Mutating a nanobody against a bacterial PemK-like protein

The starting design is a nanobody (VHH) with this sequence: QVQLVESGGGLVQAGGSLRLSCAASGFTSGFYLTHWYRQAPGKEREWVAAIDNEGSYTHYADSVKGRFTISRDNAKNTVYLQMNSLKPEDTAVYYCNVLIIEGLEPDGEYWGQGTQVTVSS

Its target is a bacterial PemK-like protein: MSGKITYKQRDIVLTKFPFSNLVDFKVRPVLVLSKNSYNRKYADVIVCAVTSNLEESEYGHTITTASLEEGHLKLTNKIRVDAIANIEQAIIIKKIGCLKSALFNKVLKMIDTLFIDIK

Modelled complex:
Amino acid sequence: MSGKITYKQRDIVLTKFPFSNLVDFKVRPVLVLSKNSYNRKYADVIVCAVTSNLEESEYGHTITTASLEEGHLKLTNKIRVDAIANIEQAIIIKKIGCLKSALFNKVLKMIDTLFIDIK
Amino acid sequence: QVQLVESGGGLVQAGGSLRLSCAASGFTSGFYLTHWYRQAPGKEREWVAAIDNEGSYTHYADSVKGRFTISRDNAKNTVYLQMNSLKPEDTAVYYCNVLIIEGLEPDGEYWGQGTQVTVSS
Repeated sequence: MSGKITYKQRDIVLTKFPFSNLVDFKVRPVLVLSKNSYNRKYADVIVCAVTSNLEESEYGHTITTASLEEGHLKLTNKIRVDAIANIEQAIIIKKIGCLKSALFNKVLKMIDTLFIDIK
Repeated sequence: QVQLVESGGGLVQAGGSLRLSCAASGFTSGFYLTHWYRQAPGKEREWVAAIDNEGSYTHYADSVKGRFTISRDNAKNTVYLQMNSLKPEDTAVYYCNVLIIEGLEPDGEYWGQGTQVTVSS
């Protein structure tokens, strides 16, 4: 009965792919974006994708093990800040690591540039 | 090399129950997921349920939630699917699948040969 896990901002987690109409179970890494008070209150978290596809992208940011406060990455990965989703915490499989605070602030700034269309 | 053998399939009337087993051998260590999939005649294979190697994560497809339970006995290296309140639409070949995860990536995938489940009305 115990074992409810509340995931925290900056966590990198493995999750089932978020769309329920997929016929295959696929595992995807994601970065938790939503703040801790949101994550404790709601069953969902807001995330963005993490991928080993390093193709150039305007809204991608490269990460390695050096980018993490906790955990280890076997391969260089990219955070796709434009690949945002709402997912249930129940489909999250496990925490793999945690992004350093300074790098997470850069991610937040990239998200701002995605949504701000002023000038 | 992981090898998987399913058992426990058969013919059952609607509303009945069956328990499937997936016995694993040639085991690897580390993080992995065991899944049940099923494939009905003329349809694409669909995912049914998942359990991690410690039994702390379980997840179900909406079509079976509340009726099926996935579990494991690590002493026997076996994963089970308890299927209750069976319906004719549950008729399919059921396959066991192991997905090995290394870091953030799949690192190997293994399938059993399947076991037939037939639910008559």

All structures and binding outcomes here are computed, and none has been checked by experiment. Numbering runs sequentially along each chain rather than following an antibody scheme, and mutations are always in the nanobody.

In the starting model, nanobody His35, Trp47, Ala50 and Tyr57 surround target loop residue Phe25, while nanobody Tyr37 hydrogen-bonds to its backbone. Phe31 and Leu33 of the first binding loop, CDR1, join Tyr57 of CDR2 against target strand residue Ile93. From CDR3, Leu104 reaches a hydrophobic patch formed by target Ile12, Pro29, Leu73 and Ile96. Each round is compared with the parent, the best design so far.

Round 1 combines p.Glu102Asp, p.Leu104Tyr and p.Asp107Tyr in CDR3. Leu104 occupies its hydrophobic patch, Glu102 rests against target Lys74, and Asp107 grazes that lysine. Predicted affinity falls sharply, and the parent stays. The variant has no reliable placement from which to read contacts. A larger, hydroxyl-bearing ring may fit the patch poorly, but the mutations cannot be judged separately.

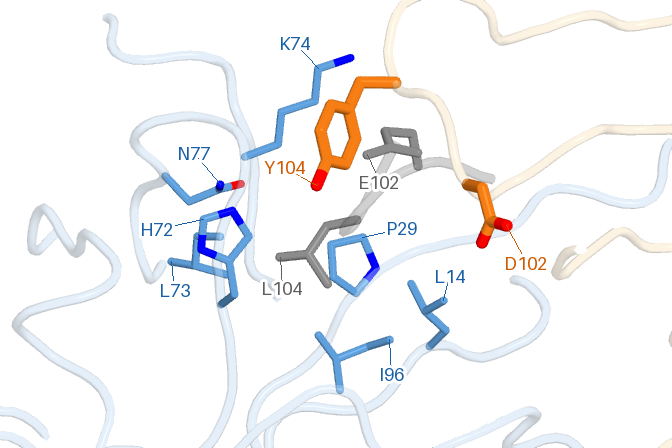
Mutations p.Leu104Tyr and p.Glu102Asp are overlaid on the parent's pose, with old side chains gray, new ones orange and target residues, including Pro29, Leu73 and Lys74, blue. Only one of the repeated predictions is pictured each time, with dashes for its possible hydrogen bonds; the text follows the consensus of the predictions, so the two can differ.

Round 2 pairs p.Phe31Arg with p.Asp107Asn. Phe31 lies against target Leu14, Ile93 and Lys94, while Asp107 only brushes target Lys74. The variant is predicted to bind far more weakly, and its position is uncertain. Arginine would bring positive charge to a largely nonpolar surface beside a lysine, a plausible mismatch.

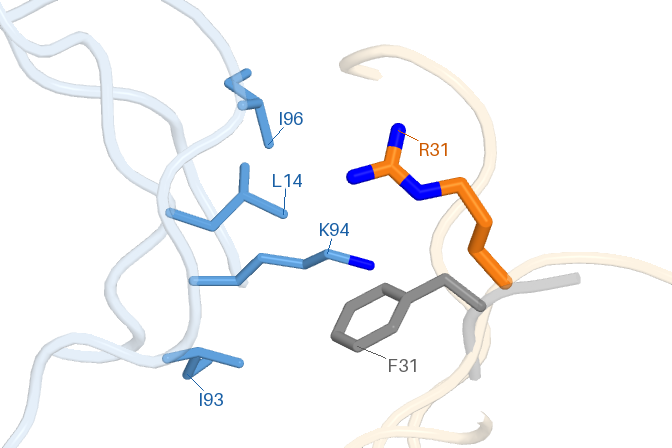
Mutation p.Phe31Arg is shown with target Leu14, Ile93 and Lys94.

Round 3 introduces p.Leu33Ile, p.Leu99Gln and p.Leu104Ser. Leu33 touches target Ile93, Leu99 just reaches target Val27, and Leu104 covers the hydrophobic patch. This design comes out behind in the prediction, with no dependable binding arrangement. Small, polar serine probably leaves the patch uncovered, though the other changes may contribute.

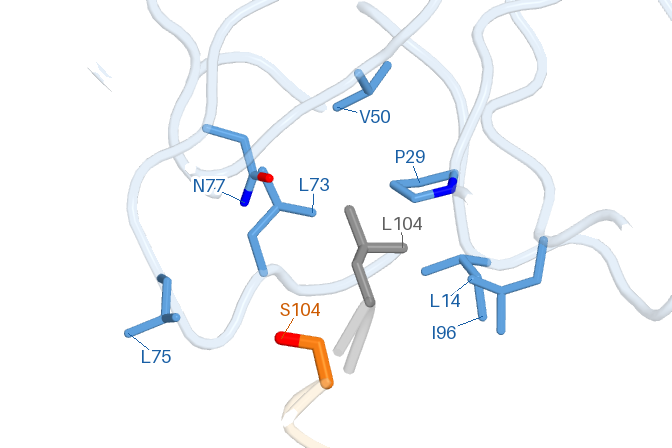
Mutation p.Leu104Ser is overlaid on the parent's pose near target Pro29, Leu73 and Ile96.

Round 4 tests p.Tyr57Asn and p.Leu99Ile. Tyr57 spans target Phe25, Ile91, Ile92 and Ile93, whereas Leu99 has marginal contact with target Val27. Predicted binding is much weaker. The new interface is unresolved, but asparagine seems too short and polar to replace a ring across these hydrophobic residues.

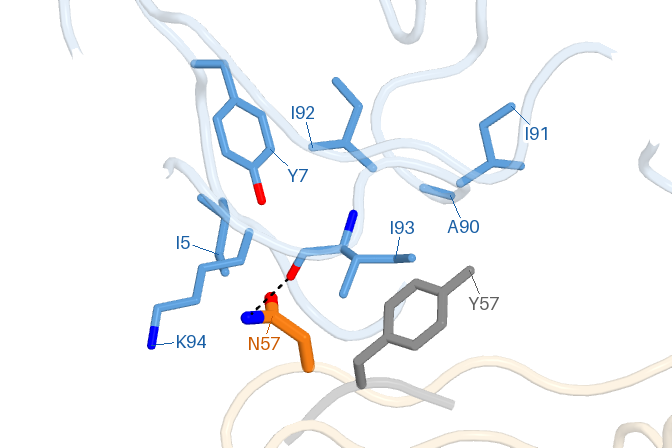
Mutation p.Tyr57Asn appears beside target Ile91, Ile92 and Ile93.

Round 5 makes one mutation, p.Asp52Leu, at a CDR2 position with no consistent target contact. Predicted affinity falls, and the nanobody cannot be placed with confidence. The contacts do not explain this loss.

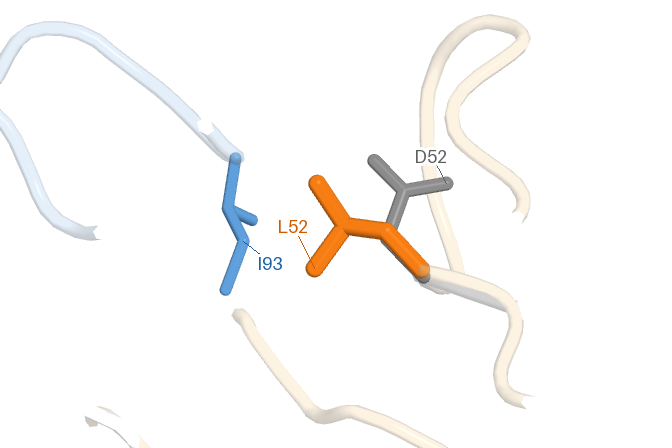
Mutation p.Asp52Leu is overlaid on the parent's pose beside target Ile93.

Round 6 joins p.Phe31Thr to p.Ala50Trp. Phe31 covers target Leu14, Ile93 and Lys94, and Ala50 of CDR2 sits against target Phe25. The pair comes out far behind in the prediction and yields no trustworthy arrangement. Threonine may supply too little nonpolar surface, tryptophan may crowd target Phe25, or both.

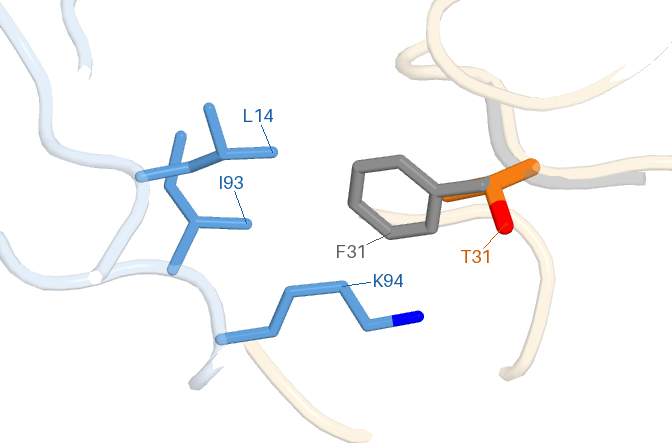
Mutation p.Phe31Thr is overlaid on the parent's pose near target Leu14, Ile93 and Lys94.

Round 7 brings p.Tyr57Ile, p.His59Glu and p.Gly103Asp. Tyr57 bridges target Phe25 and Ile91 through Ile93, nearby His59 leans on target Lys16, and Gly103 of CDR3 skims target Leu14 and Ile96. Predicted binding is far weaker, with no clear placement. Glutamate beside a lysine might seem attractive, but losing the ring or putting aspartate near hydrophobic residues could outweigh any benefit.

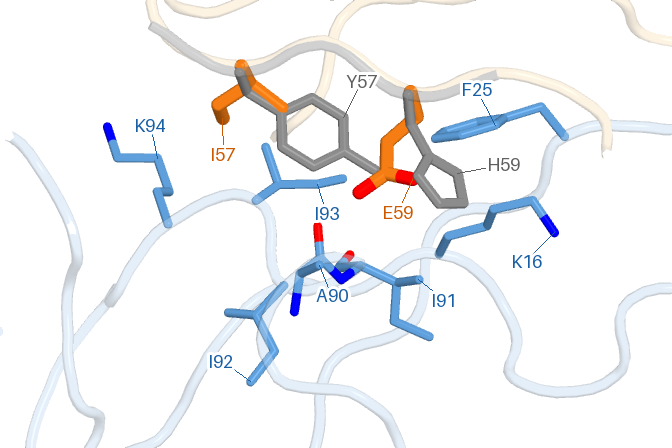
Mutations p.Tyr57Ile and p.His59Glu are overlaid on the parent's pose near target Lys16, Phe25 and Ile93.

Round 8 applies p.Phe31Gln, p.Leu33Trp and p.Glu105Ile. Phe31 and Leu33 share the surface around target Ile93, and Glu105 of CDR3 hydrogen-bonds to target Ser52. Predicted affinity drops steeply, and the new contacts are uncertain. Added polarity at position 31, bulk at 33 and removal of a hydrogen-bonding group are all possible causes.

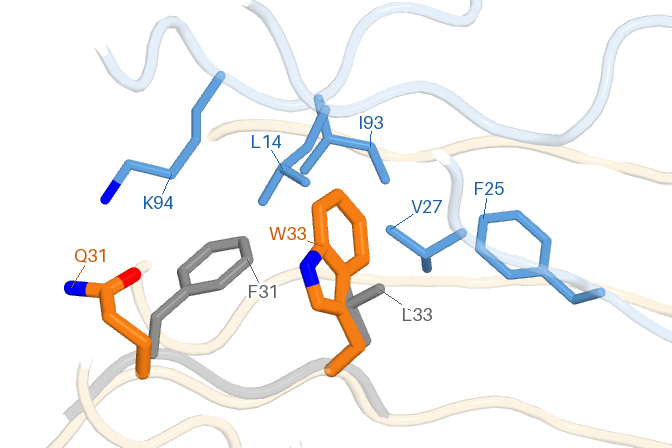
Mutations p.Leu33Trp and p.Phe31Gln are overlaid on the parent's pose near target Leu14, Phe25 and Ile93.

Round 9 combines p.Ile101Phe, p.Glu105His and p.Pro106Leu in CDR3. Ile101 touches target Val27, Glu105 bonds to target Ser52, and Pro106 has no regular partner. The variant is predicted to bind more tightly and becomes the parent. Phe101 reaches target Leu14 as well as Val27, His105 lies against target Lys74 and Leu75, and Leu106 remains without steady contact. Elsewhere, Glu102 gains a salt bridge to target Lys74, while Tyr57 loses target Ile91. Broader coverage by the two rings may explain the gain, though no mutation is isolated.

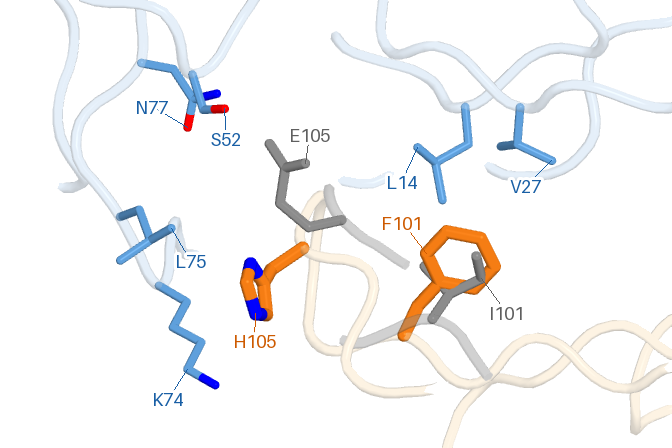
Mutations p.Glu105His and p.Ile101Phe are shown with target Leu14, Val27, Ser52, Lys74 and Leu75.

Round 10 tries p.Glu102Asp alone, shortening the side chain that rests on target Lys74 and forms a salt bridge with it. Predicted affinity is essentially unchanged, so the parent stays. Asp102 keeps the contact but loses the bridge, suggesting that this charge pair contributes little.

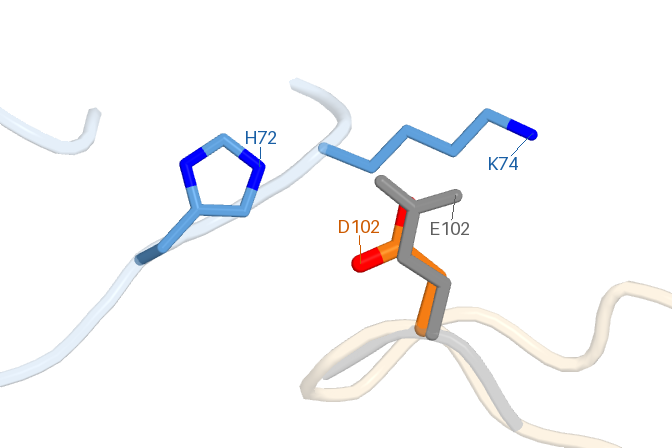
Mutation p.Glu102Asp appears beside target His72 and Lys74.

Round 11 pairs p.Phe101Val with p.Leu104Gln. Phe101 covers target Leu14 and Val27, and Leu104 now touches target Leu14 along with its original patch. The design is predicted to bind much more weakly and has no reliable position. Shrinking one side chain and making the other polar probably strips CDR3 of hydrophobic contact.

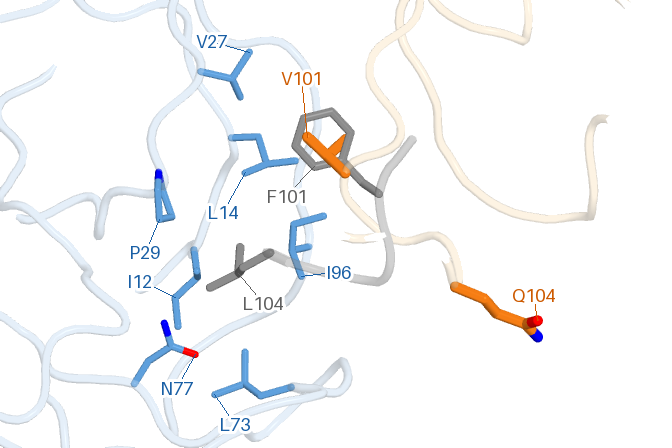
Mutations p.Leu104Gln and p.Phe101Val are overlaid on the parent's pose near target Ile12, Leu14, Val27 and Pro29.

Round 12 makes p.Tyr57Phe, removing the hydroxyl from a ring that touches target Phe25, Ile92 and Ile93. Predicted affinity rises, and the mutation is carried forward. Phe57 keeps those partners and recovers target Ile91. A wholly nonpolar ring likely settles more easily among the isoleucines, with no hydroxyl to pull away from water.

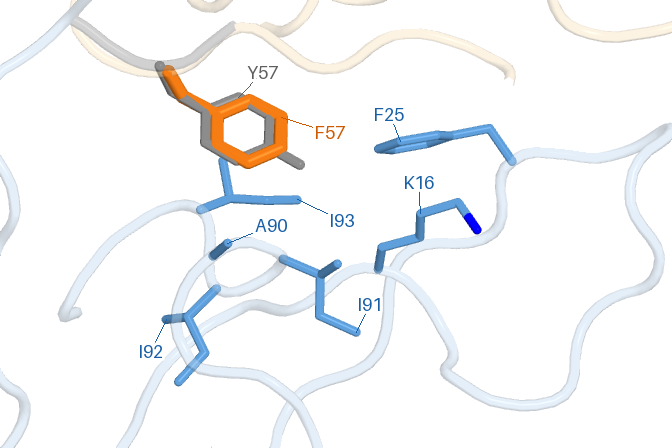
Mutation p.Tyr57Phe is shown with target Phe25, Ile91, Ile92 and Ile93.

Round 13 tests p.Leu33Met and p.Phe57His. Both old residues touch target Ile93, and Phe57 also meets target Phe25, Ile91 and Ile92. The variant comes out far behind in the prediction, its placement unresolved. Histidine may be too small and polar a ring for this surface, although methionine could share the blame.

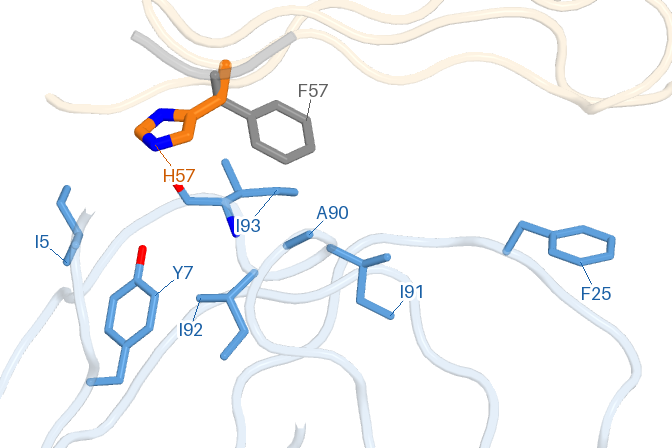
Mutation p.Phe57His appears among target Phe25, Ile91, Ile92 and Ile93.

Round 14 introduces p.Asp52Leu and p.Thr58Ile in CDR2, where neither old residue holds a lasting target contact. Predicted binding is stronger, and both mutations enter the parent. Leu52 meets target Ile93, while Ile58 finds no steady partner. Nanobody Glu54 gains a salt bridge to target Lys94, Phe31 trades target Ile93 for Ile96, and Trp47 loses its backbone hydrogen bond to target Val23. Since p.Asp52Leu alone lowers predicted affinity in round 5, its effect seems to depend on Ile58 or on the mutations adopted in between.

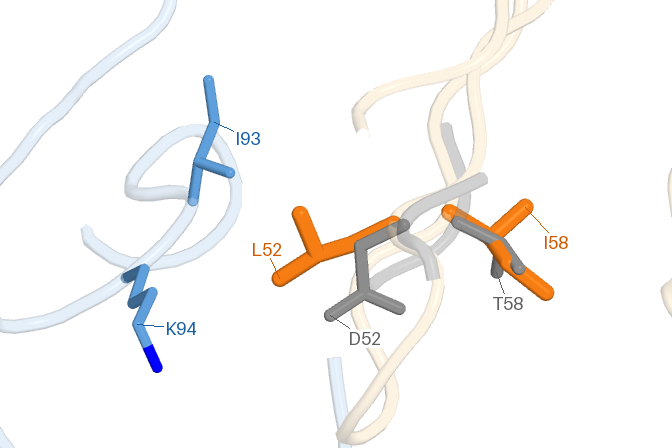
Mutations p.Asp52Leu and p.Thr58Ile are shown with target Ile93 and Lys94.

Round 15 applies p.His35Ile and p.Glu102Tyr. His35 of CDR1 borders target Phe25, and Glu102 pairs with target Lys74. This design comes out ahead in the prediction and becomes the parent. Ile35 still touches target Phe25, and Tyr102 lies against target His72 and Lys74 without the salt bridge. Nanobody Trp47 regains its bond to target Val23, while Tyr37 loses one to target Asp24. A more hydrophobic neighbor for target Phe25 may help, as may the tyrosine's wider reach.

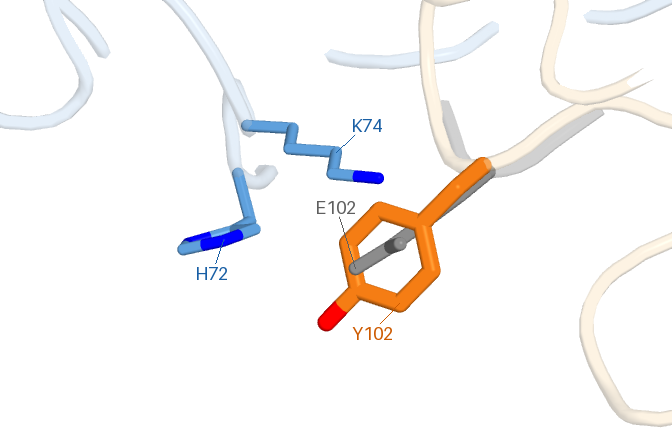
Mutation p.Glu102Tyr appears beside target His72 and Lys74.

Round 16 makes p.Tyr102Gly, removing the side chain that meets target His72 and Lys74. The prediction is about level, and the parent keeps Tyr102. Gly102 only grazes target Lys74, so the ring's contacts appear dispensable. This points indirectly to Ile35 as the more useful change in round 15.

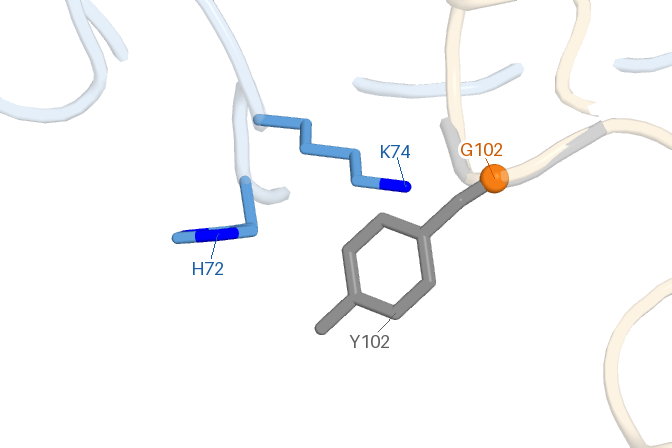
Mutation p.Tyr102Gly is shown with target His72 and Lys74.

Round 17 tries p.Ala50Met, lengthening a side chain that abuts target Phe25. The variant is predicted to bind more weakly. Met50 touches target Lys16 and Phe25, but nanobody Leu33 loses target Phe25, Tyr37 loses its hydrogen bond to that residue's backbone, and Trp47 loses target Asp24. The extra bulk probably pushes the target loop away from its other partners.

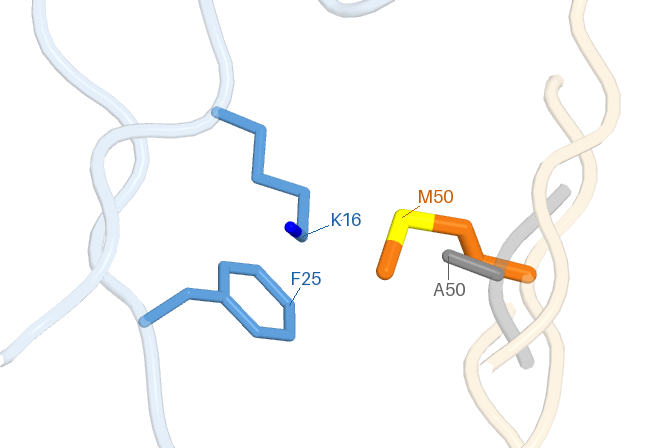
Mutation p.Ala50Met appears beside target Lys16 and Phe25.

Round 18 combines p.Leu33Phe, p.Phe57Trp and p.Leu104Phe. Leu33 and Phe57 share target Phe25 and Ile93, Phe57 also covers target Ile91 and Ile92, and Leu104 sits in its patch. Predicted affinity falls a long way. Phe33 exchanges target Phe25 for Val27, Trp57 loses target Ile91 and Ile92, and Phe104 exchanges target Leu14 for Val50. Nanobody Leu52 also loses a contact with target Lys94. Although all three remain hydrophobic, their combined bulk likely spoils a close fit.

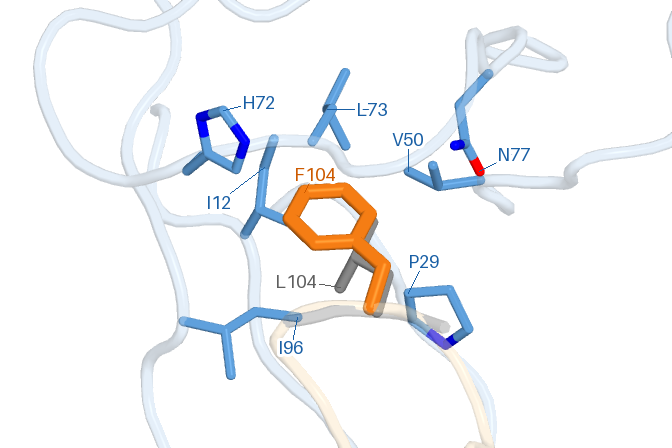
Mutation p.Leu104Phe is shown with target Ile12, Pro29, Val50, Leu73 and Ile96.

Round 19 brings p.Phe31Tyr, p.Glu54Gln and p.Leu104Phe. Phe31 touches target Leu14, Lys94 and Ile96, Glu54 of CDR2 forms the salt bridge to target Lys94, and Leu104 occupies its patch. Predicted binding is far weaker, with no dependable placement. A hydroxyl on a nonpolar surface, a lost charge pair and crowding at position 104 could each contribute.

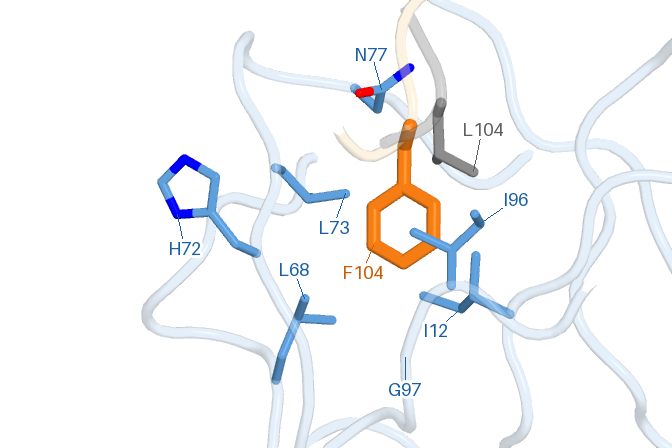
Mutation p.Leu104Phe is overlaid on the parent's pose near target Ile12, Leu73 and Ile96.

The best design overall comes from round 15. It carries p.His35Ile, p.Asp52Leu, p.Tyr57Phe, p.Thr58Ile, p.Ile101Phe, p.Glu102Tyr, p.Glu105His and p.Pro106Leu, has a confidently modeled interface, and is predicted to bind far more tightly than the start.

Its sequence is: QVQLVESGGGLVQAGGSLRLSCAASGFTSGFYLTIWYRQAPGKEREWVAAILNEGSFIHYADSVKGRFTISRDNAKNTVYLQMNSLKPEDTAVYYCNVLIFYGLHLDGEYWGQGTQVTVSS

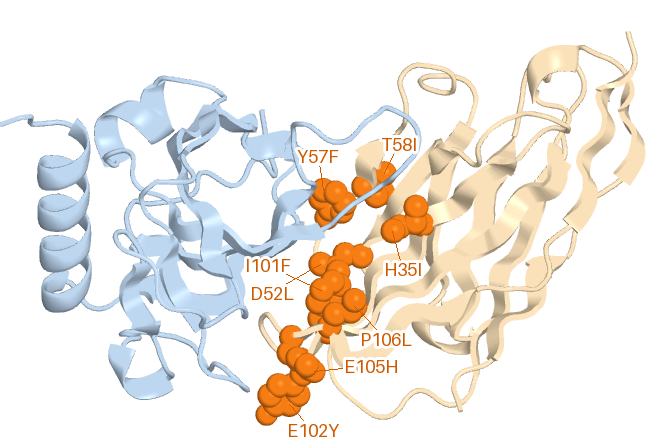
The whole final complex shows the target in pale blue and the nanobody in pale orange, with side chains that differ from the start as orange spheres.

The predictions favor closely sized hydrophobic side chains in three areas. Around target Phe25, they favor nanobody Leu33, Ile35 and a small Ala50, with framework Tyr37 and Trp47 hydrogen-bonding to the target loop's backbone. Along target Ile91 to Ile96, they favor Phe31 and Phe57, the latter being the only gain traced to a single mutation. Nanobody Leu52 fits there in the later background, alongside the salt bridge from Glu54 to target Lys94. In CDR3, they favor Phe101 over target Leu14 and Val27, and Leu104 in the patch around target Pro29 and Leu73, with His105 nearby on target Lys74 and Leu75. Nanobody position 102 tolerates quite different residues.

The predictions argue against polar or charged replacements at nanobody positions 31, 57 and 104, extra bulk at 50, and enlarging 33, 57 and 104 together. Most of that evidence comes from combined mutations, so it supports the general pattern more firmly than any single rule: cover the target's nonpolar surfaces without crowding them.